# Fitting a nanobody to a bacterial transcriptional regulator

How do you cover a surface that is oily and charged at once? Our target, the C-terminal region of a bacterial transcriptional regulatory protein, offers helices and loops where aromatic rings lie among acidic and basic side chains. A binder has to shield the rings from water without stranding the charges.

Here is the target: MNYSVDYQPEPEISINDLIICPCYRSVYLSDQHVSLTTKEFDLLYFLARHPGWALTKEQIYEAVWGEDSFGSCHTVENTIYRLRKKIEKNASSPEFIHTLIGYGYKFVAA

And here is the starting nanobody: QVQLQESGGGLVQPGGSLRLSCAASGSISSIAVMGWYRQVPGKERELVATILRSGSPIFADSARGRFTISRGNAKNTVYLQMNNLKPEDTAVYYCWSMQRSNLSPETWGQGTQVTVSS

In silico complex, binder last:
């Protein structure tokens, strides 16, 4: 295998003061490291790779937790809640992760 | 590891259609989503469409509806159906996957050229 290797590292995702580094599974907010659990990172990264896209709670659950449908939308909601506490300056008026009432979530478009 | 192989690109007249295919191999059970990016010369890659293992497509708010994404029966092949093609759709189209893997979270294909001649 000689030329199928990705010519670019997995790019950082940068929006305002939030930086997501997939290579190191690290997140920075205003240049300060933010400690996320594995699922919090996976959820954030999945959302951020779909900027501006409406995602249902079921789609998010499947992407992050897999096809095992025994989990619930509560798992997604709880993880979003914890994630917002860590990356939103005001979790009640979020900058990055927006709730789509009756549907799911949307990550801010660049 | 996951490998992606695109096919189906080519030259087409405006108003025509193409169907791109992407076959995944290797550790395909780790794939969370597959999708398509495109890169117009001088621009950054942009996400065109994505699809979950279940076959659930994820839609952009601004999607025009000329493109659709689907899975083959084996779930390791993904199709991008492109209809009513226009010169501005000319780009290199990359298959892309995101894995639930700490070691290799994303994989890209080598790309397939789509050219819509005016």
């Amino acid at each position: 295998m000689n030329y199928s290797v990705d010519y670019q590292p997995e790019p950082e995702i940068s929006i305002n003061d939030l930086i997501i580094c997939p290579c190191y599974r690290s997140v920075y907010l205003s240049d300060q490291h933010v400690s996320l659990t594995t699922k919090e990172f996976d959820l954030l990264y999945f959302l951020a790779r779909h900027p501006g896209w409406a995602l249902t709670k079921e789609q998010i659950y499947e992407a992050v937790w897999g096809e095992d449908s025994f989990g619930s939308c509560h798992t997604v909601e709880n993880t979003i809640y914890r994630l917002r506490k860590k990356i939103e300056k005001n979790a009640s008026s979020p900058e990055f992760i927006h709730t789509l009432i009756g549907y799911g979530y949307k990550f801010v478009a660049a | 590891q996951v490998q992606l192989q695109e096919s189906g690109g080519g030259l087409v007249q405006p108003g025509g259609s193409l169907r791109l295919s992407c076959a995944a191999s290797g550790s395909i059970s780790s794939i969370a989503v597959m999708g398509w990016y495109r890169q117009v010369p001088g621009k950054e890659r942009e996400l065109v469409a994505t699809i979950l293992r279940s076959g659930s497509p994820i839609f952009a708010d601004s999607a025009r509806g000329r493109f659709t994404i689907s899975r083959g029966n084996a779930k390791n092949t993904v199709y991008l159906q492109m209809n009513n093609l226009k010169p501005e759709d000319t780009a290199v189209y990359y298959c892309w996957s995101m894995q639930r893997s700490n070691l290799s979270p994303e994989t890209w294909g080598q790309g397939t050229q789509v050219t819509v001649s005016s």

Numbering runs sequentially along each chain, with no antibody scheme. All the structures and outcomes we discuss are computational, predicted by a model rather than measured in an assay. Each trial edits the binder and is compared with the best design so far, initially the starting nanobody.

## Trial 1

We begin with p.Phe59Met + p.Asn102Tyr, which leaves the calculation essentially unmoved. In CDR2, either side chain at 59 only grazes the target's Trp53. In CDR3, Asn102 rests against target Arg25, whereas tyrosine hydrogen-bonds to target Thr38. The binder's Arg53 also loses its salt bridge to target Glu67, so gains and losses may cancel.

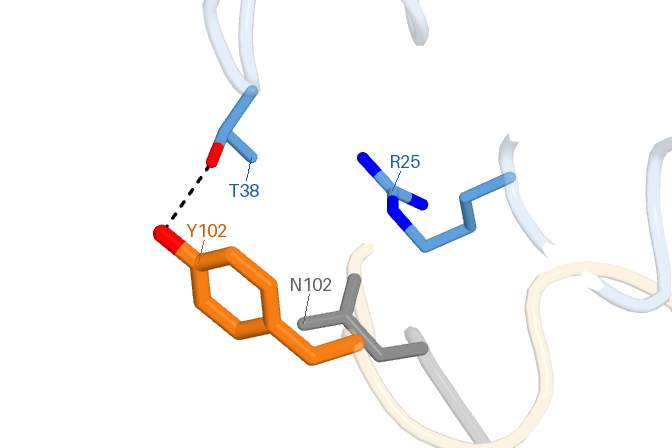
The p.Asn102Tyr edit near target Arg25 and Thr38, with the old side chain gray, the new one orange and target residues blue. Here and below, any dashes link polar atoms that lie close in one sampled model; the text counts only contacts that most of the models share.

## Trial 2

The CDR3 edit p.Glu106Gln is disfavored. Glutamate packs against the target's Glu10 and Tyr45, hydrogen-bonds to that tyrosine and forms a salt bridge with Arg49. Glutamine still hydrogen-bonds to Tyr45 and Arg49, but the salt bridge and tyrosine packing disappear, and the binder shifts. Since the side chains are nearly the same shape, charge probably matters here.

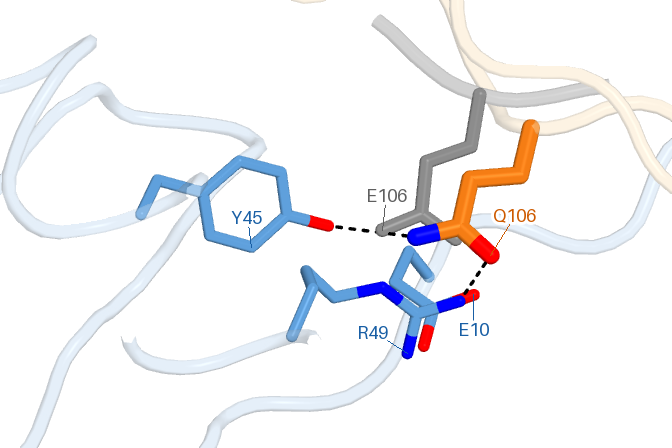
The p.Glu106Gln edit beside target Glu10, Tyr45 and Arg49.

## Trial 3

The calculation strongly disfavors p.Leu52His + p.Glu106Ser. Originally, Leu52 in CDR2 lies against the target's helical Gln59, Glu62 and Ala63, while Glu106 pairs with its Arg49. The variant has no reliably predicted binding position, so we cannot read its contacts or apportion blame.

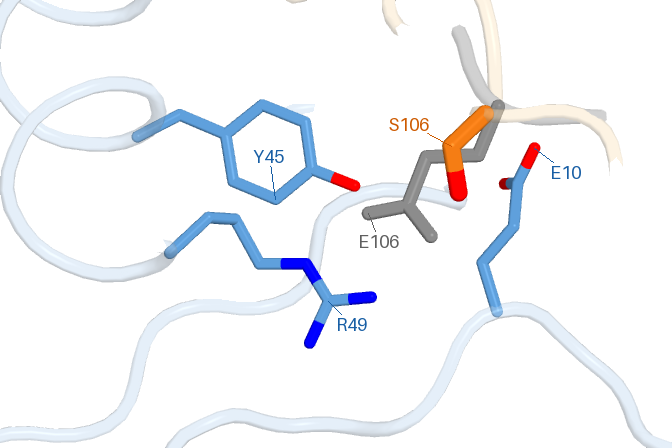
The p.Glu106Ser edit, laid onto the earlier design's pose, with target Glu10, Tyr45 and Arg49.

## Trial 4

Next, p.Met98Ala + p.Glu106His is disfavored. Met98 in CDR3 covers the target's Tyr45, Phe46 and Arg49, a natural setting for a flexible, oily side chain. Neither the short alanine nor His106 keeps a steady contact, and the binder moves. Either loss could explain the result.

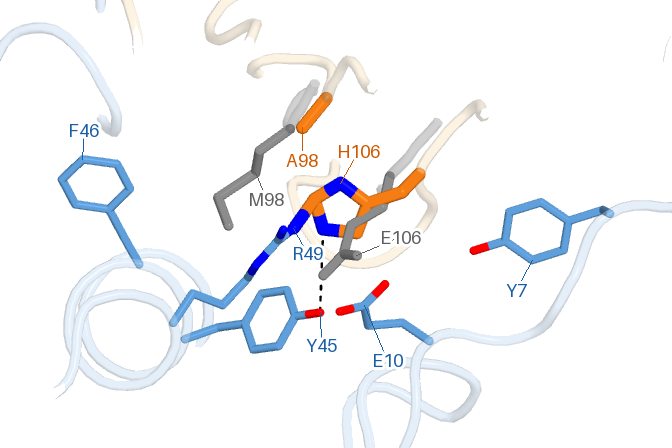
The p.Met98Ala + p.Glu106His edits near target Glu10, Tyr45, Phe46 and Arg49.

## Trial 5

With p.Ala32Arg + p.Phe59Leu, the calculation shows no real preference. In CDR1, Ala32 touches target Ala63; arginine also reaches Val64 and hydrogen-bonds to its backbone. But it approaches the like charge of target Lys39, and the binder's Arg100 loses its hydrogen bonds, perhaps offsetting the gain. Leu59 remains peripheral.

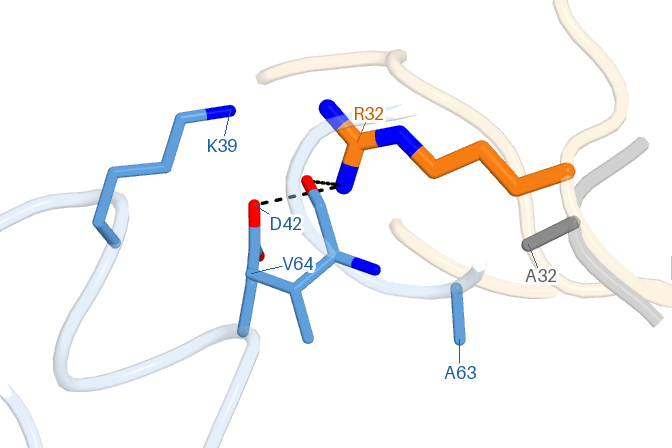
The p.Ala32Arg edit with target Lys39, Ala63 and Val64.

## Trial 6

The CDR2 edit p.Ile58Met is favored. Isoleucine contacts the target's Phe46, His50, Trp53 and Leu55. Methionine keeps Trp53 and Leu55, leaves the others and reaches Gln59. Its unbranched chain may settle more comfortably on this largely hydrophobic patch, although the contacts alone do not explain the gain. We carry Met58 forward in the best design so far.

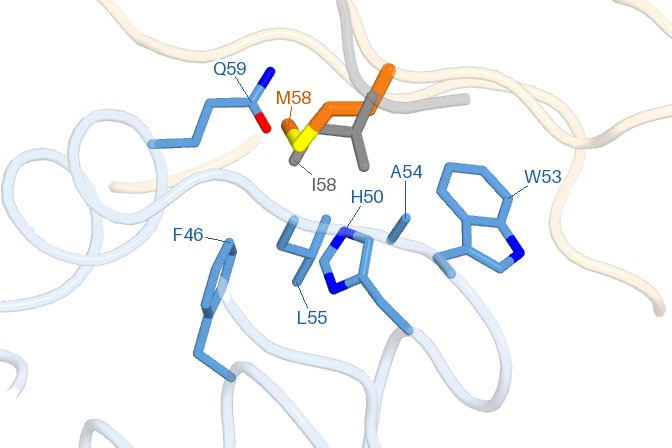
The p.Ile58Met edit among target Phe46, His50, Trp53, Leu55 and Gln59.

## Trial 7

Also in CDR2, p.Thr50Leu is strongly disfavored. In the best design so far, the threonine hydrogen-bonds to the target's His50. Leucine packs against that histidine and target Trp53 but has no hydroxyl to offer. The likely lesson is that a polar ring needs its partner, and extra greasy bulk is a poor substitute.

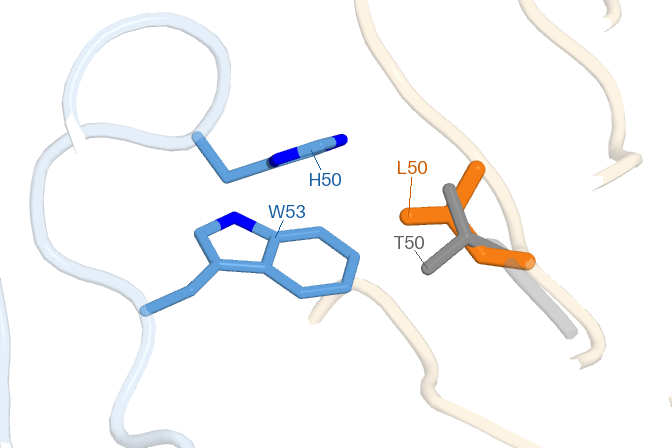
The p.Thr50Leu edit against target His50 and Trp53.

## Trial 8

The pair p.Val33His + p.Glu106Asp is strongly disfavored. In CDR1, histidine keeps valine's contact with target Phe46 and adds Ala63. Aspartate retains the salt bridge to target Arg49, but the shorter acid loses Tyr45 and sits close to the negative Glu10. Elsewhere, the binder's Tyr37 and Thr50 lose hydrogen bonds. Charge alone seems insufficient at 106, though His33 may share the blame.

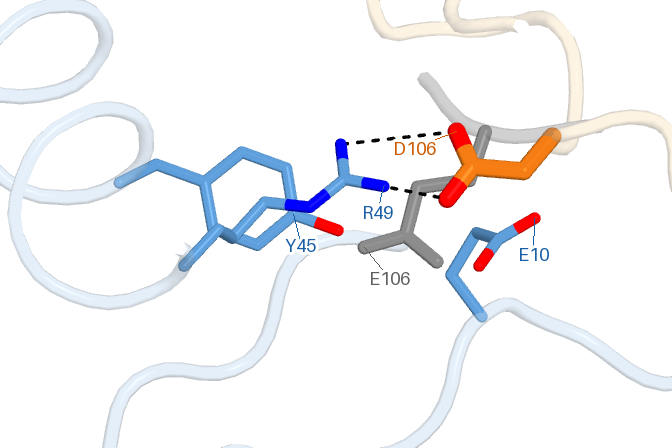
The p.Glu106Asp edit beside target Glu10, Tyr45 and Arg49.

## Trial 9

Back in CDR2, p.Ser54Lys is disfavored. Serine hydrogen-bonds to the target's Glu62 through its hydroxyl, and to Glu62 and Glu67 through its backbone. Lysine packs against both acids but keeps only the backbone bond to Glu62 and forms no salt bridge. Opposite charge apparently cannot replace a well-placed hydroxyl.

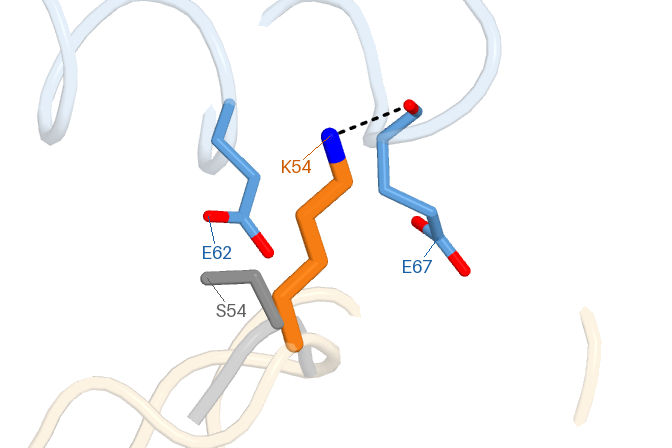
The p.Ser54Lys edit with target Glu62 and Glu67.

## Trial 10

The calculation disfavors p.Asn102Glu + p.Glu106His. Glu102 trades asparagine's packing and side-chain hydrogen bond with target Arg25 for a backbone bond. His106 hydrogen-bonds to the target's Glu10 and Tyr45 and touches Pro22, yet loses Arg49. That missing salt bridge is a plausible cause, though the edits are not separated.

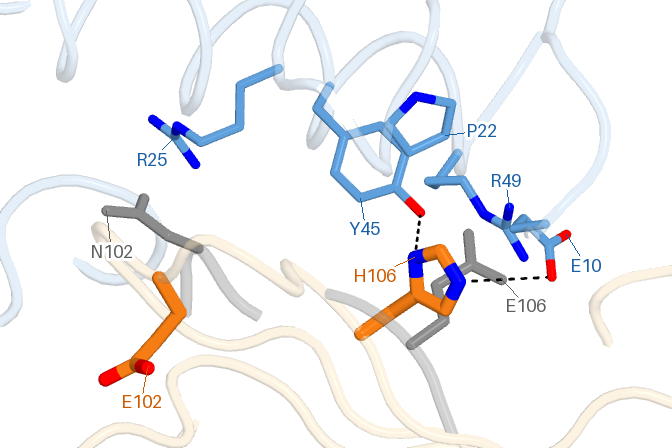
The p.Asn102Glu + p.Glu106His edits near target Glu10, Arg25, Tyr45 and Arg49.

## Trial 11

Now p.Val33His + p.Glu106Leu is disfavored. His33 touches target Ala63 in place of valine's Phe46, and Leu106 keeps only target Glu10. The binder shifts, with Met98 leaving the target's aromatic rings. Trial 8 shares His33 and fares worse, hinting that a misplaced acid at 106 can cost more than an uncharged side chain.

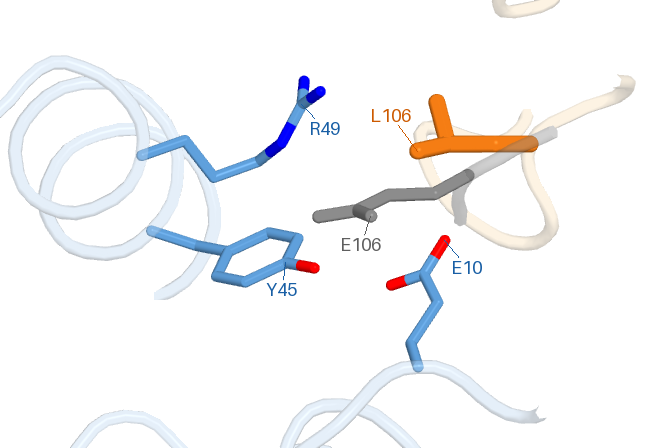
The p.Glu106Leu edit with target Glu10, Tyr45 and Arg49.

## Trial 12

For p.Phe59Ile + p.Asn102Leu, the calculation is indifferent. Ile59 skims target Trp53, just as phenylalanine does. Leu102 gives up asparagine's hydrogen bond to target Arg25 and hardly meets that residue. Together with trial 1, this suggests that neither position bears much of the load.

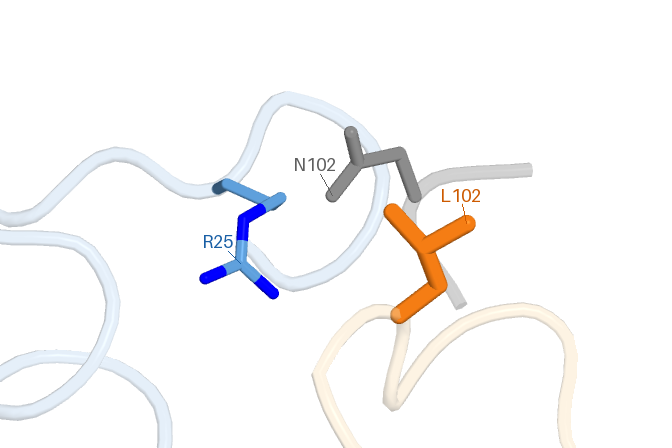
The p.Asn102Leu edit beside target Arg25.

## Trial 13

The single edit p.Ser54Ile is disfavored. Like lysine, isoleucine leans on the target's Glu62 and Glu67 while losing the hydroxyl bond to the first and the backbone bond to the second. Nearby, binder Ser56 lets go of target Gln59. A charged and an oily replacement give up the same bonds, which points to serine's small size and polarity.

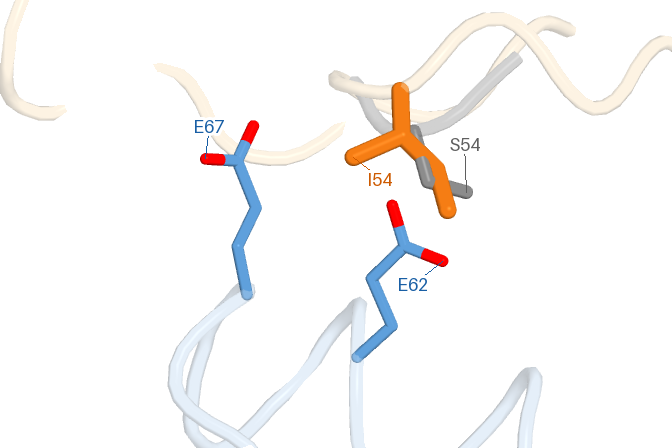
The p.Ser54Ile edit with target Glu62 and Glu67.

## Trial 14

In CDR3, p.Arg100Leu + p.Ser101Gly is favored. Arginine hydrogen-bonds to the backbone of the target's Glu62 and Ala63; leucine instead packs against Asp42, Tyr45 and Val64. Ser101 has no steady partner, while glycine makes a backbone hydrogen bond to target Asp42. Hydrophobic burial and a more pliable loop could both help, and we cannot divide the credit. Both edits join Met58 in the best design so far.

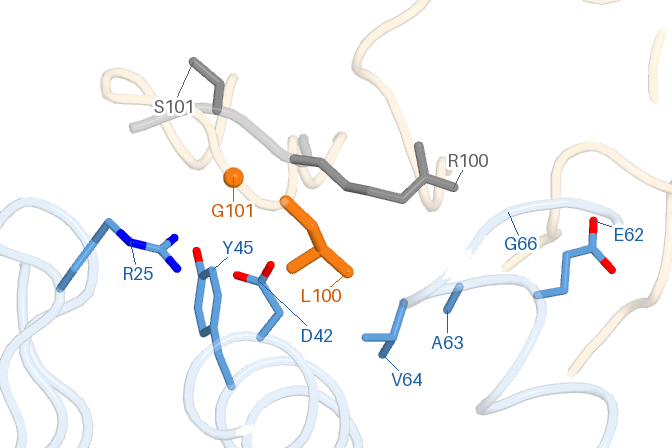
The p.Arg100Leu + p.Ser101Gly edits near target Asp42, Tyr45, Glu62, Ala63 and Val64.

## Trial 15

Further along CDR3, p.Ser104Ala is neither favored nor disfavored. Neither serine nor alanine holds a lasting contact with the target, so removing the hydroxyl seems to cost nothing in this pose. We keep serine.

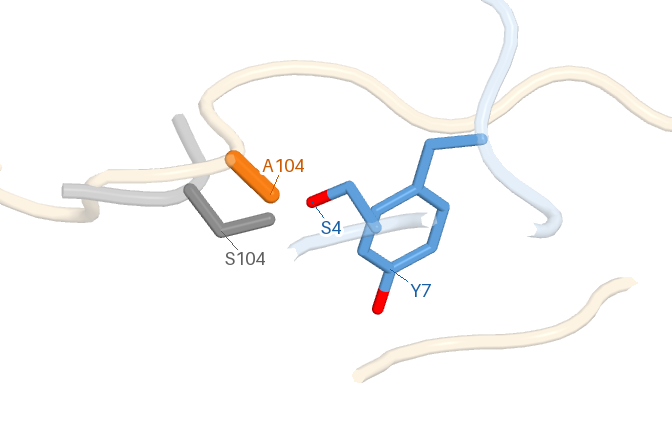
The p.Ser104Ala edit with target Ser4 and Tyr7.

## Trial 16

The calculation comes down heavily against p.Leu52Gly + p.Ser56Gly. These CDR2 edits remove leucine's packing on the target's Gln59, Glu62 and Ala63, along with serine's hydrogen bond to Gln59. Neither glycine makes a steady contact. They may also loosen the loop, and new contacts elsewhere do not compensate.

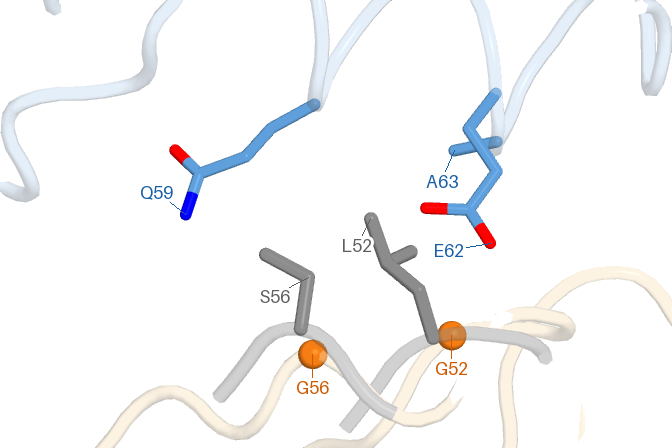
The p.Leu52Gly + p.Ser56Gly edits facing target Gln59, Glu62 and Ala63.

## Trial 17

The combination p.Ser56Gly + p.Leu100Glu is strongly disfavored. Again the hydrogen bond to target Gln59 goes. Glu100 abandons leucine's site on the target's Asp42, Tyr45 and Val64, merely brushing Trp65 and Gly66 as the binder shifts. An acid plausibly suits the neighborhood of Asp42 poorly, but Gly56 appears in the previous setback too and could account for much of this one.

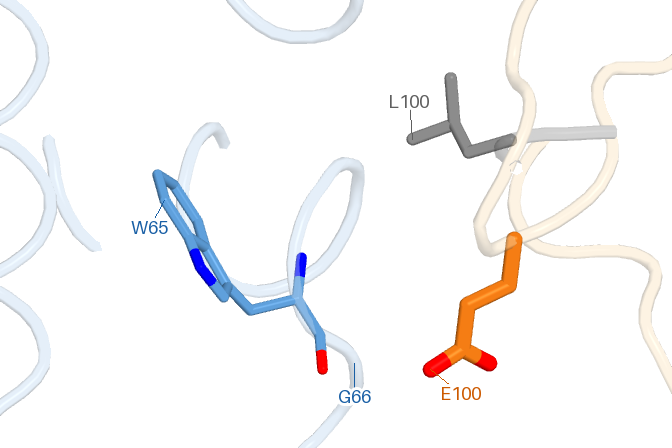
The p.Leu100Glu edit near target Trp65 and Gly66, with the old binder laid onto the new pose.

## Trial 18

The CDR3 pair p.Ser104Ala + p.Pro105Leu is favored. The pose shifts, and Ala104 takes over the packing on target Pro22 and Tyr45 that Pro105 provided. Leu105 has no steady contact, while the binder's Leu100 leaves target Asp42 and meets Gly66. Because Ala104 alone makes little difference in trial 15, replacing the proline seems necessary, perhaps because it frees the backbone to rearrange. We keep both edits.

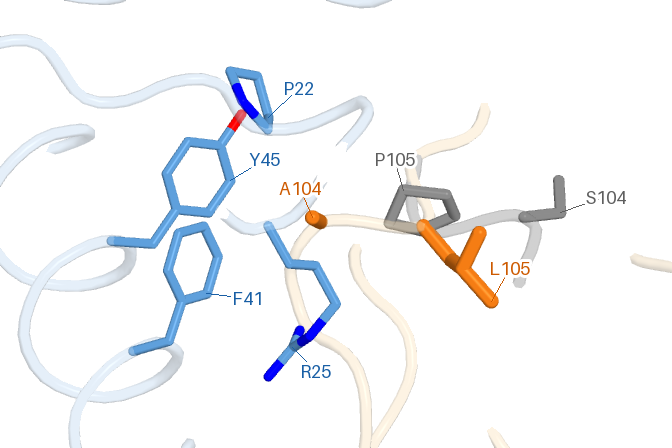
The p.Ser104Ala + p.Pro105Leu edits near target Pro22 and Tyr45, with the old binder laid onto the new pose.

## What this target asks of a binder

The best design overall carries p.Ile58Met + p.Arg100Leu + p.Ser101Gly + p.Ser104Ala + p.Pro105Leu. The calculation favors it strongly over the start and is confident in its interface.

Here is its sequence: QVQLQESGGGLVQPGGSLRLSCAASGSISSIAVMGWYRQVPGKERELVATILRSGSPMFADSARGRFTISRGNAKNTVYLQMNNLKPEDTAVYYCWSMQLGNLALETWGQGTQVTVSS

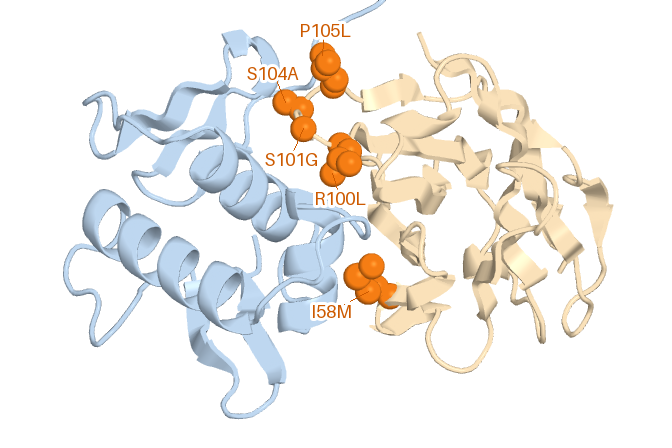
The final complex, with the target pale blue, the binder pale orange and side chains that differ from the start as orange spheres.

In CDR2, the predictions favor small hydroxyl-bearing side chains: Thr50 for the target's His50, Ser54 for its Glu62 and, less certainly, Ser56 for its Gln59. Beside them they favor methionine at 58, over target Trp53 and Leu55, and probably leucine at 52, against the target's helix.

In CDR3, they favor glutamate at 106, with the charge to pair with target Arg49 and the reach to meet Tyr45. Met98 covers the same residues, though it is only ever changed alongside another edit. The favored loop also has Leu100 with Gly101, and Ala104 with Leu105, each supported as a pair. Binder positions 59 and 102 appear tolerant.

To follow these predictions, avoid bulky replacements at 50 and 54, stripping CDR2 side chains back to glycine, and shortening or neutralizing Glu106. Do not count on an opposite charge merely being nearby: the modelled interface seems to reward polar groups that meet their partners precisely, with flexible hydrophobic side chains filling the space between them.